# Nanobody variants at a tryptophan-containing site on CoA pyrophosphatase

A loop tryptophan marked the site on the target, CoA pyrophosphatase from *Aquirufa*, where a leucine and a glutamate from the starting nanobody's CDR3 both lay against it. All structures and binding effects described here were computed rather than measured, and may be mistaken.

Target sequence: MKEFEPFKQIYRQILQKPEIKENAKQAAVAVLWVEIDEQEPHLILIERNQYDGHHSGQMALPGGKMDPTDQDLRETAAREVLEEIGVEIDSTSLEYITEHWIHVSNYWMTAFSIRINKKLSYDLNKREINRIFEIPVSFFQDSANLQPFEVSYDGNKILSPSFVYEGNLIWGATALIMYQLFHAEDN

Starting nanobody (VHH): QVQLVESGGGLVQPGGSLRLSCAASGFTFSDYAMTWVRQAPGKGPEWIATIYQDGVTNYADSTKGRFTISRDNAKNTLYLQMTSLKPEDTALYYCARLILLFLGEERIDYRGPGTQVTVSS

Computed backbone of the complex, before any changes:
């Protein structure tokens, strides 16, 4: 979509500077694509808990920061999924989707996906996670649900992707990953 | 210049209600997400609620169901309706303007001086 072209230019410029990634801390997130029998597939998002009092509970993909015990970012994603929602996944089955620089905190976030064909049983880490959302894939596929959302980059206002699911705003890196999966020309 | 001025605080008994207002000037109010934060003596700030420019709201668990954030863009005013007040709600309440950053980070760039809410019998 043309209204996101300024955003796409920023993303391309960041990818042309490998030193940004080399100097950033690393994080990983996972898109859990759940398809049970003949039911409509869904994705798993989480609402993060607001213990520190400084930001709204954002809808996000499960994931987190790499720690010294992780052999790679796929292990990071799998460990964080297990820790946050109690779901065990095989890290070697995670497939790369994309990566983004979280500029202010200086994290390089890598997103992976995995297909799961069984019903999940959750064990939420209630210190970190308020609740889980099982969102139909068709919701993200429908371009009527993709809305522009004004954000700030380097002091300038730009439009980025967003979604509102049952009154819950999805924006930032999470919405961007959904946009890249379902709406970007260069998938 | 950006100004945020809170009002509506005061002394109230447990179980009571208050409505806080935040008058905004010096910027295009409807273009910004706005938030309420409180700070009790000797404690760090605690986020209460956010209302985004599109009207979507989000609430902290501690106040969900008891507090309602709203905005009137025609009057450049942010509101916090508080009900079922408890002594632990005693705090200085600030409204604040949010900068929503590129990949999901939020930052308060301006806040008001606050209005005191005291819940005591």
């Amino acid at each position: 979509m043309k209204e996101f072209e300024p955003f796409k230019q920023i993303y391309r410029q960041i990818l042309q500077k490998p030193e940004i990634k080399e100097n950033a801390k690393q994080a990983a997130v996972a898109v859990l694509w759940v398809e049970i029998d003949e039911q409509e597939p869904h994705l798993i998002l989480i609402e993060r808990n607001q213990y520190d009092g400084h930001h709204s509970g954002q809808m996000a993909l499960p994931g987190g920061k790499m720690d010294p015990t992780d052999q790679d970012l796929r292990e990071t994603a799998a460990r964080e999924v297990l820790e946050e929602i109690g779901v065990e996944i095989d890290s070697t089955s995670l497939e790369y989707i994309t990566e983004h620089w979280i500029h202010v905190s200086n994290y390089w976030m890598t997103a992976f996906s995995i297909r799961i064909n069984k019903k999940l049983s959750y064990d939420l880490n209630k210190r970190e996670i308020n609740r889980i959302f099982e969102i139909p894939v068709s919701f993200f596929q429908d371009s009527a649900n993709l809305q522009p959302f004004e954000v700030s980059y380097d002091g300038n206002k730009i439009l980025s992707p967003s979604f509102v699911y049952e009154g819950n705003l999805i924006w930032g890196a999470t919405a961007l990953i959904m946009y890249q999966l379902f709406h970007a020309e260069d998938n | 210049q950006v100004q945020l001025v809170e009002s509506g605080g005061g002394l109230v008994q447990p179980g009571g209600s208050l409505r806080l207002s935040c008058a905004a000037s010096g910027f295009t109010f409807s273009d910004y997400a706005m938030t309420w934060v409180r700070q009790a003596p000797g404690k760090g700030p605690e986020w209460i609620a956010t209302i985004y420019q599109d009207g979507v709201t989000n609430y902290a668990d501690s106040t969900k169901g008891r507090f309602t954030i709203s905005r009137d863009n025609a009057k450049n005013t942010l509101y916090l309706q508080m009900t079922s007040l408890k002594p632990e709600d005693t705090a200085l309440y600030y409204c604040a303007r949010l900068i929503l950053l590129f990949l999901g980070e939020e930052r308060i760039d301006y806040r008001g001086p606050g209005t005191q809410v005291t819940v005591s019998s």

Numbering is sequential along each chain and follows no antibody scheme. Every edit was made in the binder and judged against the parent, meaning the best design up to that point.

## CDR3 and CDR2 contacts

In terms of predicted binding, Leu101Val was a step backward from the parent. The binder's Leu101, in CDR3, had rested against target Val104, whereas the variant could not be placed reliably. The shorter, β-branched valine may have failed to reach that hydrophobic partner. Leucine was kept.

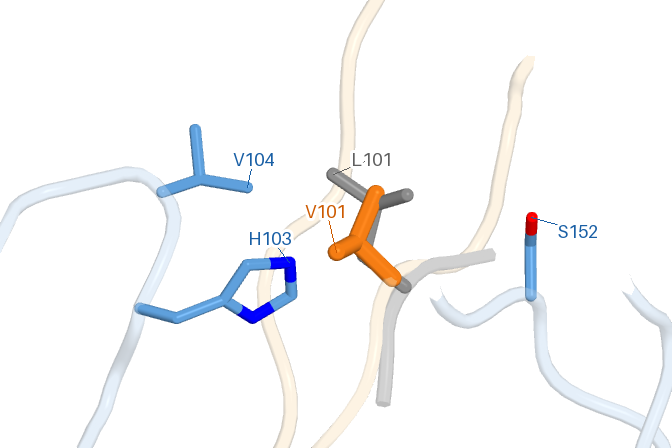
Leu101Val near target His103, Val104 and Ser152, with the old side chain in gray, the new one in orange and target residues in blue. In every panel, a dashed line is a polar contact in that particular model; the text counts only contacts that most of the models share.

With Asn58Asp in CDR2, recognition of the target was expected to deteriorate. The asparagine had hydrogen-bonded to the backbone of target Gly57, and no dependable complex emerged without it. Aspartate has a similar shape but is charged and lacks the amide donor, which that backbone probably required. The edit was dropped.

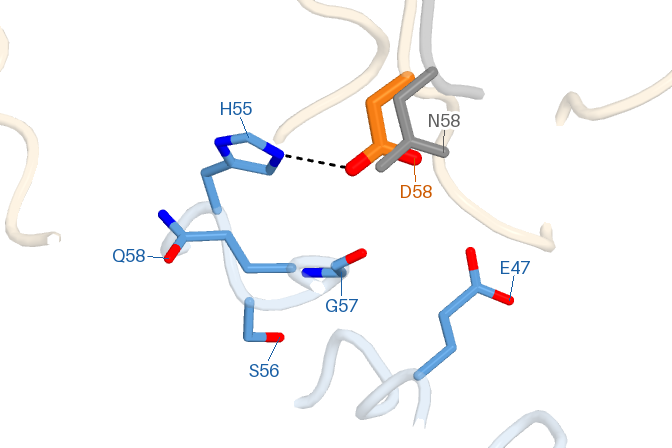
Asn58Asp beside target Glu47, Ser56, Gly57 and Gln58.

According to the prediction, Asp54Gly made the binder better at holding the target. Neither residue at this CDR2 position touched the target consistently, but the binder's Asn58 gained a hydrogen bond to the backbone of target Ser56. Glycine's flexibility may have let CDR2 settle more favorably. This variant became the parent.

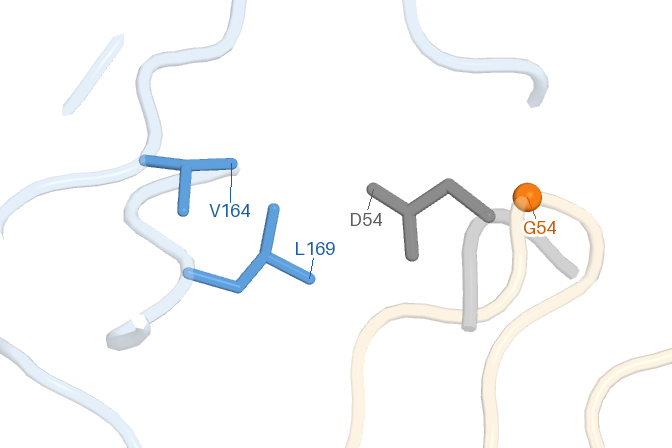
Asp54Gly with target Val164 and Leu169.

What Tyr52Lys did was sharply reduce predicted binding. In the parent, this CDR2 tyrosine hydrogen-bonded to target Ser56 and lay against target Phe149 and Leu169. The variant had no well-defined placement, plausibly because a flexible, charged chain was a poor substitute for a ring on that nonpolar patch. Tyrosine stayed.

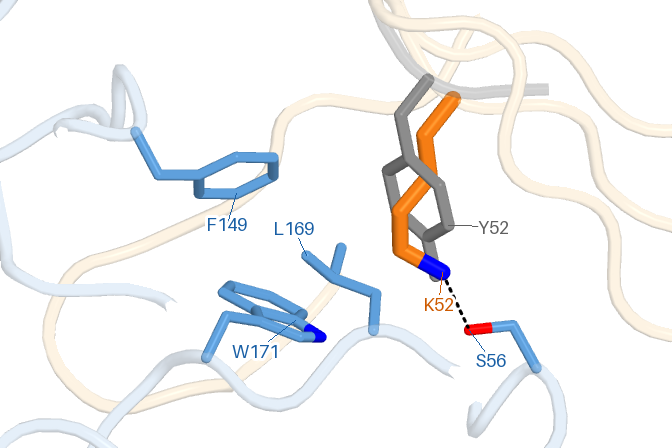
Tyr52Lys among target Ser56, Phe149, Leu169 and Trp171.

## The CDR3 loop and its flanks

For Gly104Arg, predicted affinity went steeply down. The glycine's backbone had hydrogen-bonded to target Gln58, and the arginine variant yielded no trustworthy complex. Such a close backbone approach may have left no room for a side chain. The parent was unchanged.

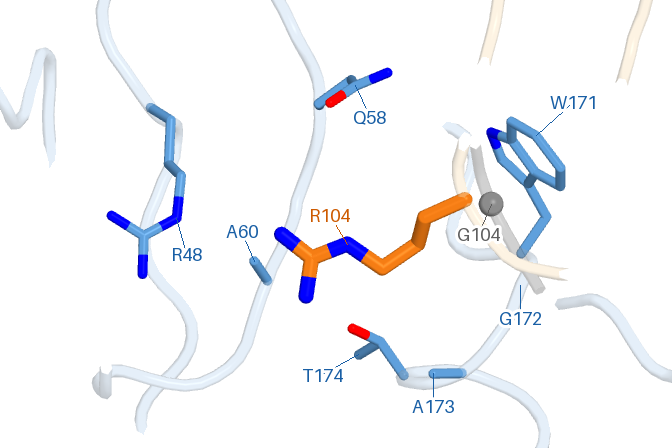
Gly104Arg near target Gln58, Trp171, Gly172 and Ala173.

Leu100Phe was a step back in modelled binding and was not kept. The leucine had contacted target Phe149 and Trp171 while its backbone paired with that of target Ser152. The variant's position was uncertain, but the larger, rigid ring may have fitted poorly against these aromatic residues.

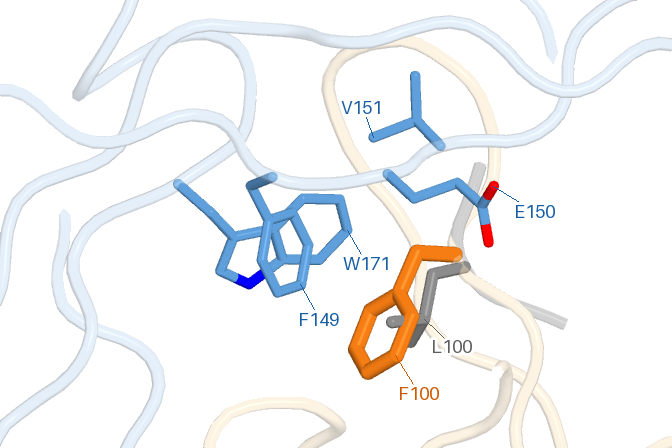
Leu100Phe beside target Phe149, Val151 and Trp171.

Once Leu103Gly was made, predicted recognition of the target improved. The leucine had touched target Phe7, His100, Ile102 and Ala173, with a main-chain hydrogen bond to Ala173. Glycine instead bonded through its backbone to target His103, and the binder's Phe102 gained contacts with target Tyr11, Ile14 and His100. Removing one hydrophobic side chain apparently let its neighbor seat more fully. The edit was carried forward alongside Asp54Gly.

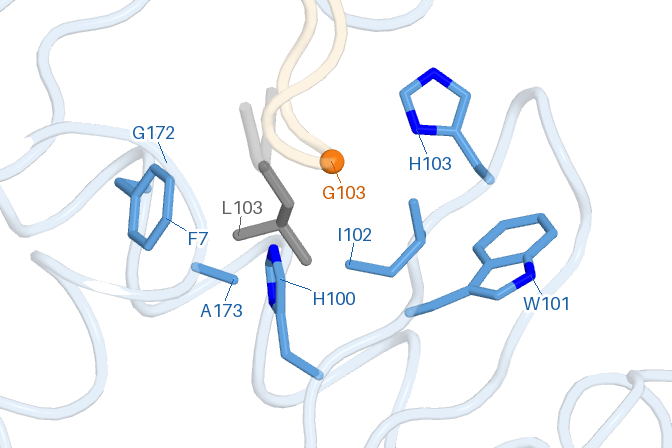
Leu103Gly with target Phe7, His100, Ile102, His103 and Ala173.

The prediction was that Ile108Leu made the binder worse at holding the target. Neither isomer made a lasting target contact, so the interface did not explain the loss. An effect on the shape of CDR3 was possible, and isoleucine was retained.

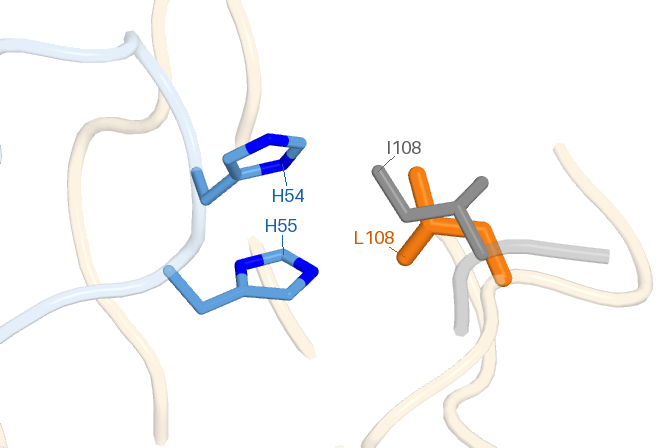
Ile108Leu with target His54 and His55.

Leu100His essentially left predicted binding as it was. Histidine preserved the contacts with target Phe149 and Trp171 and the backbone pairing with target Ser152. Elsewhere, binder Val56 gained contact with target Val164, while binder Phe102 lost contact with target Ile158. Tolerance of this smaller ring suggested that phenylalanine's difficulty had been its size. The parent kept leucine.

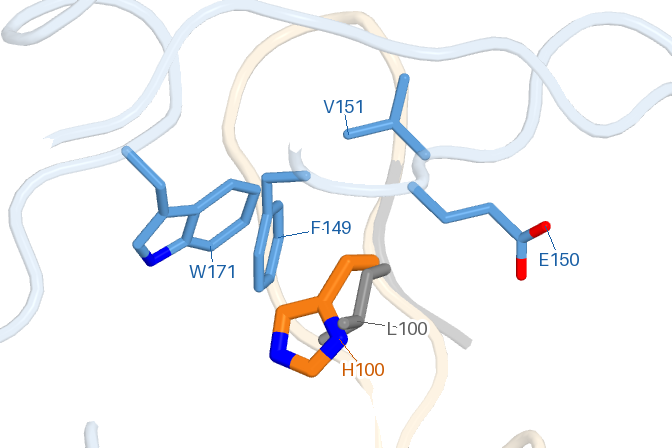
Leu100His beside target Phe149, Val151 and Trp171.

Computed affinity went down with Leu98His, which was set aside. The leucine had made no steady contact, and histidine only grazed target His54. Binder Tyr52 gained a hydrogen bond to target Ser56, and binder Asp61 no longer sat near the like-charged target Glu47. Both shifts looked favorable, leaving the decline unexplained.

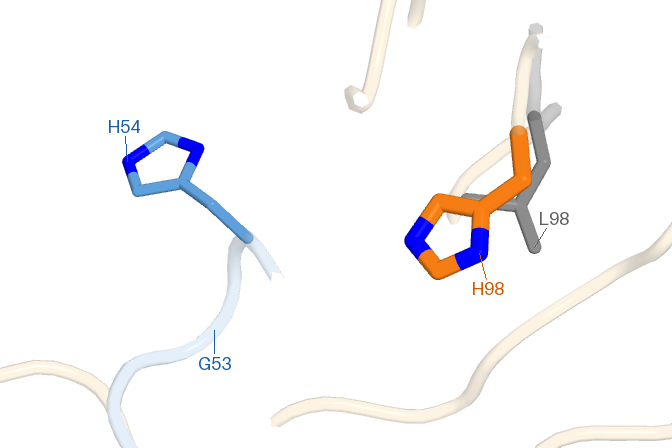
Leu98His near target Gly53 and His54.

In predicted binding, Phe102Asn was a large step backward. The phenylalanine had nestled among target Phe7, Ile10, Tyr11, Ile14, His100, Tyr153 and Ile158, with backbone hydrogen bonds to target His100 and Ser152. No reliable binding mode emerged for asparagine, whose small polar amide was probably unsuited to this largely hydrophobic pocket. The parent stood.

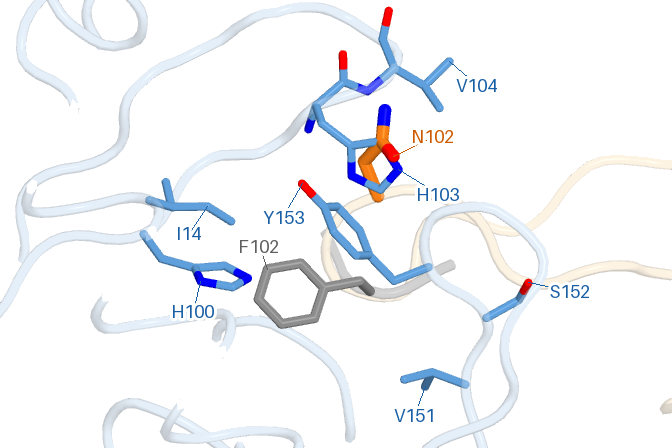
Phe102Asn, laid onto the parent's pose, near target Ile14, His100, Ser152 and Tyr153.

With Gly104Ala, recognition was predicted to deteriorate severely. The parent's backbone bond to target Gln58 gave way to a poorly defined complex. Since even a methyl group was costly, arginine's charge was unlikely to be the whole explanation for the earlier loss. Tight space or a backbone conformation that favors glycine would fit both results. Glycine stayed.

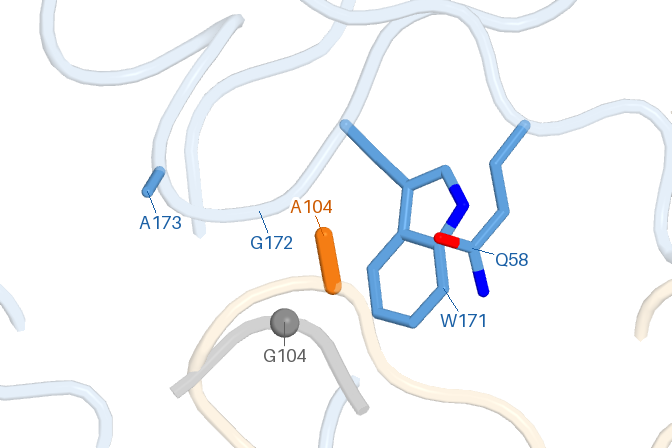
Gly104Ala beside target Gln58, Trp171, Gly172 and Ala173.

## CDR3 and the neighboring loops

According to the prediction, Tyr32Glu/Gly104Ala made the binder far worse at holding the target. The CDR1 tyrosine had only brushed target Lys157, while the glycine had bonded to target Gln58. The variant could not be positioned with confidence and was discarded. Glutamate could in principle attract that lysine, but Gly104Ala alone had caused a large loss, so the effect of Tyr32Glu remained unknown.

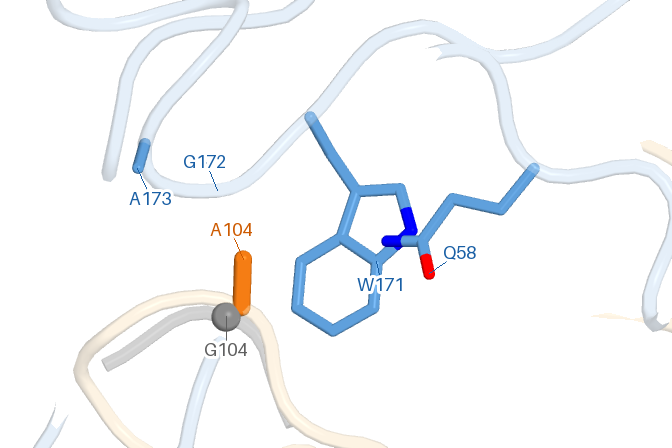
The Gly104Ala edit of this pair, with target Gln58, Trp171, Gly172 and Ala173.

What Leu101Tyr/Phe102Leu did was greatly boost predicted binding. Where binder Leu101 had touched only target Val104, tyrosine also reached target His103 and Ser152. Binder Leu102 kept target Phe7, Tyr153 and Ile158 and the backbone pairing with Ser152, added Val151, and gave up Ile10, Tyr11, Ile14 and His100.

In the binder's CDR2, Tyr52 gained a hydrogen bond to target Ser56, Gln53 gained one to the backbone of target Glu150, and Val56 met target Val164. Binder Gly103 lost its bond to target His103, and the like-charge approach of binder Asp61 to target Glu47 disappeared. Moving the ring one position along may have seated both loops better, although neither edit was tested alone. Both were carried forward.

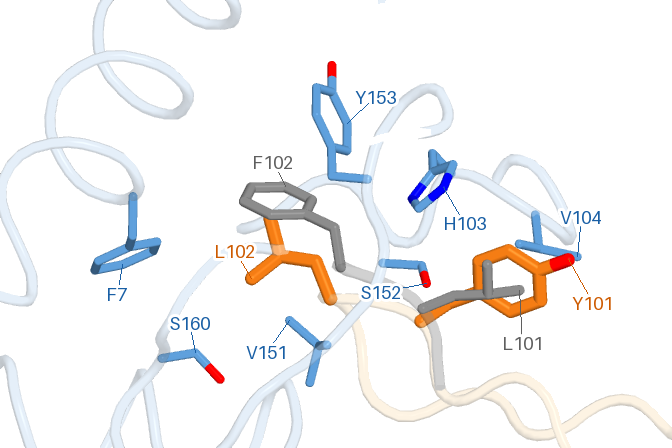
Leu101Tyr/Phe102Leu among target Phe7, His103, Val104, Val151, Ser152 and Tyr153.

For Tyr52Trp/Glu105Lys, predicted affinity fell. Tryptophan lay against target Ser56, Phe149 and Leu169 but lacked tyrosine's hydrogen bond to Ser56. Lysine still touched target Ile102 and Val104, but lost glutamate's bonds to the backbone of Val104 and Ser105 and to the Ser105 side chain, presumably because it could not act as an acceptor.

Target Lys157 gained a hydrogen bond with binder Tyr32 and lost a salt bridge with binder Asp31. Binder Gln53 and Glu106 also lost their respective links to target Glu150 and Trp171. The cost could not be assigned to either edit, and neither was kept.

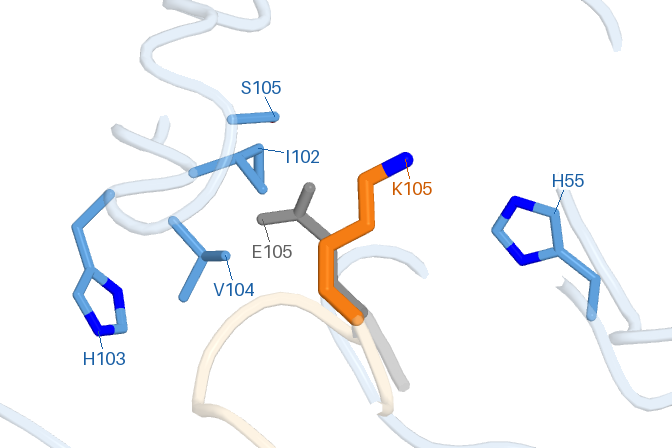
Glu105Lys beside target Ile102, Val104 and Ser105.

In terms of modelled binding, Tyr101Arg/Gly104Met fell far behind the parent and was dropped. It replaced the ring lying on target His103, Val104 and Ser152 and the glycine bonded to target Gln58, leaving no dependable complex. Earlier results at binder position 104 made methionine a likely cause, though arginine may have contributed.

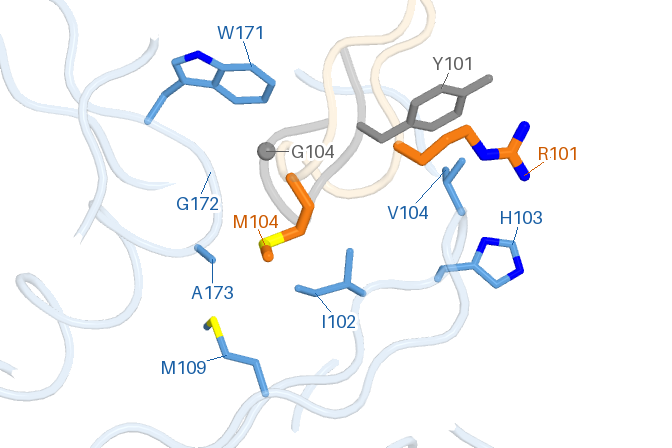
Tyr101Arg/Gly104Met near target His103, Val104, Trp171 and Ala173.

With Tyr52Trp/Gly104Leu, recognition was expected to deteriorate sharply. The tyrosine had engaged target Ser56 and Leu169, and the glycine target Gln58, but the variant's contacts could not be established. The result again fitted crowding at binder position 104, without isolating the effect of tryptophan. The parent was retained.

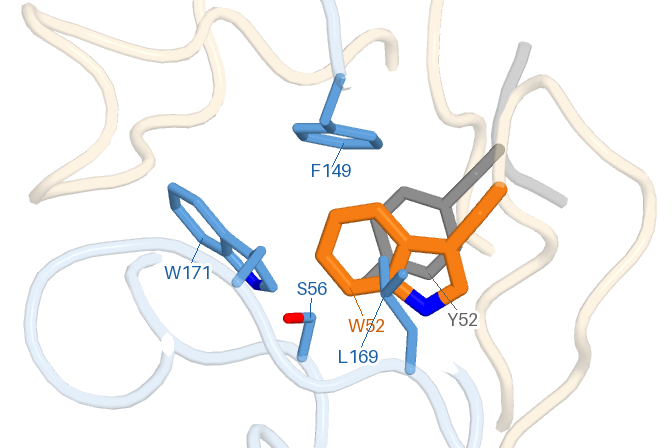
Tyr52Trp among target Ser56, Phe149, Leu169 and Trp171.

## The whole interface

The best design carried Asp54Gly/Leu101Tyr/Phe102Leu/Leu103Gly. Its predicted binding was far better than that of the starting nanobody, and its interface was modelled with confidence.

Final sequence: QVQLVESGGGLVQPGGSLRLSCAASGFTFSDYAMTWVRQAPGKGPEWIATIYQGGVTNYADSTKGRFTISRDNAKNTLYLQMTSLKPEDTALYYCARLILYLGGEERIDYRGPGTQVTVSS

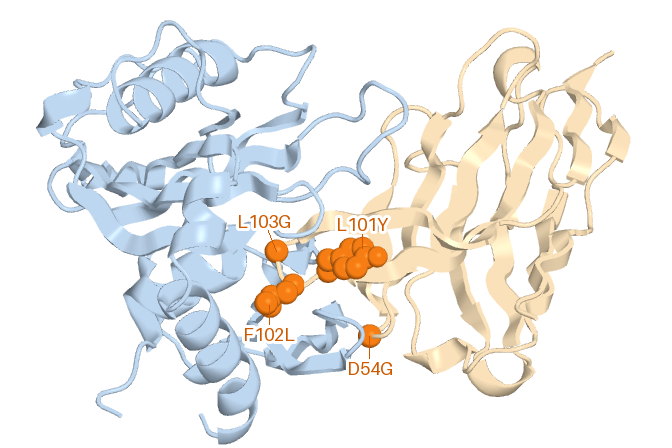
The final complex, with the target in pale blue, the binder in pale orange and side chains that differ from the start as orange spheres.

The predictions favored a CDR3 that combined backbone hydrogen bonds with closely fitted side chains. Binder position 100 suited leucine or histidine against target Phe149 and Trp171. Tyrosine at 101 with leucine at 102 was the best pairing tried, placing a ring on target His103 and Val104 and a hydrophobic group against target Phe7, Tyr153 and Ile158. Glycine was preferred at binder positions 103 and 104, whose backbones bonded to target Ala173 and Gln58 in the final complex. Binder Glu105 supplied acceptors for target Val104 and Ser105, although it was never changed alone.

In the binder's CDR2, the predictions favored tyrosine at 52 against target Ser56 and Leu169, glycine at 54, and an amide at 58 facing the backbone of target Ser56 and Gly57. They weighed against binder Asp58, Phe100 and Val101, and against His98 and Leu108 even though these two made little or no target contact. The changes most strongly disfavored were lysine at 52, a small polar residue at 102, and every side chain tried at 104.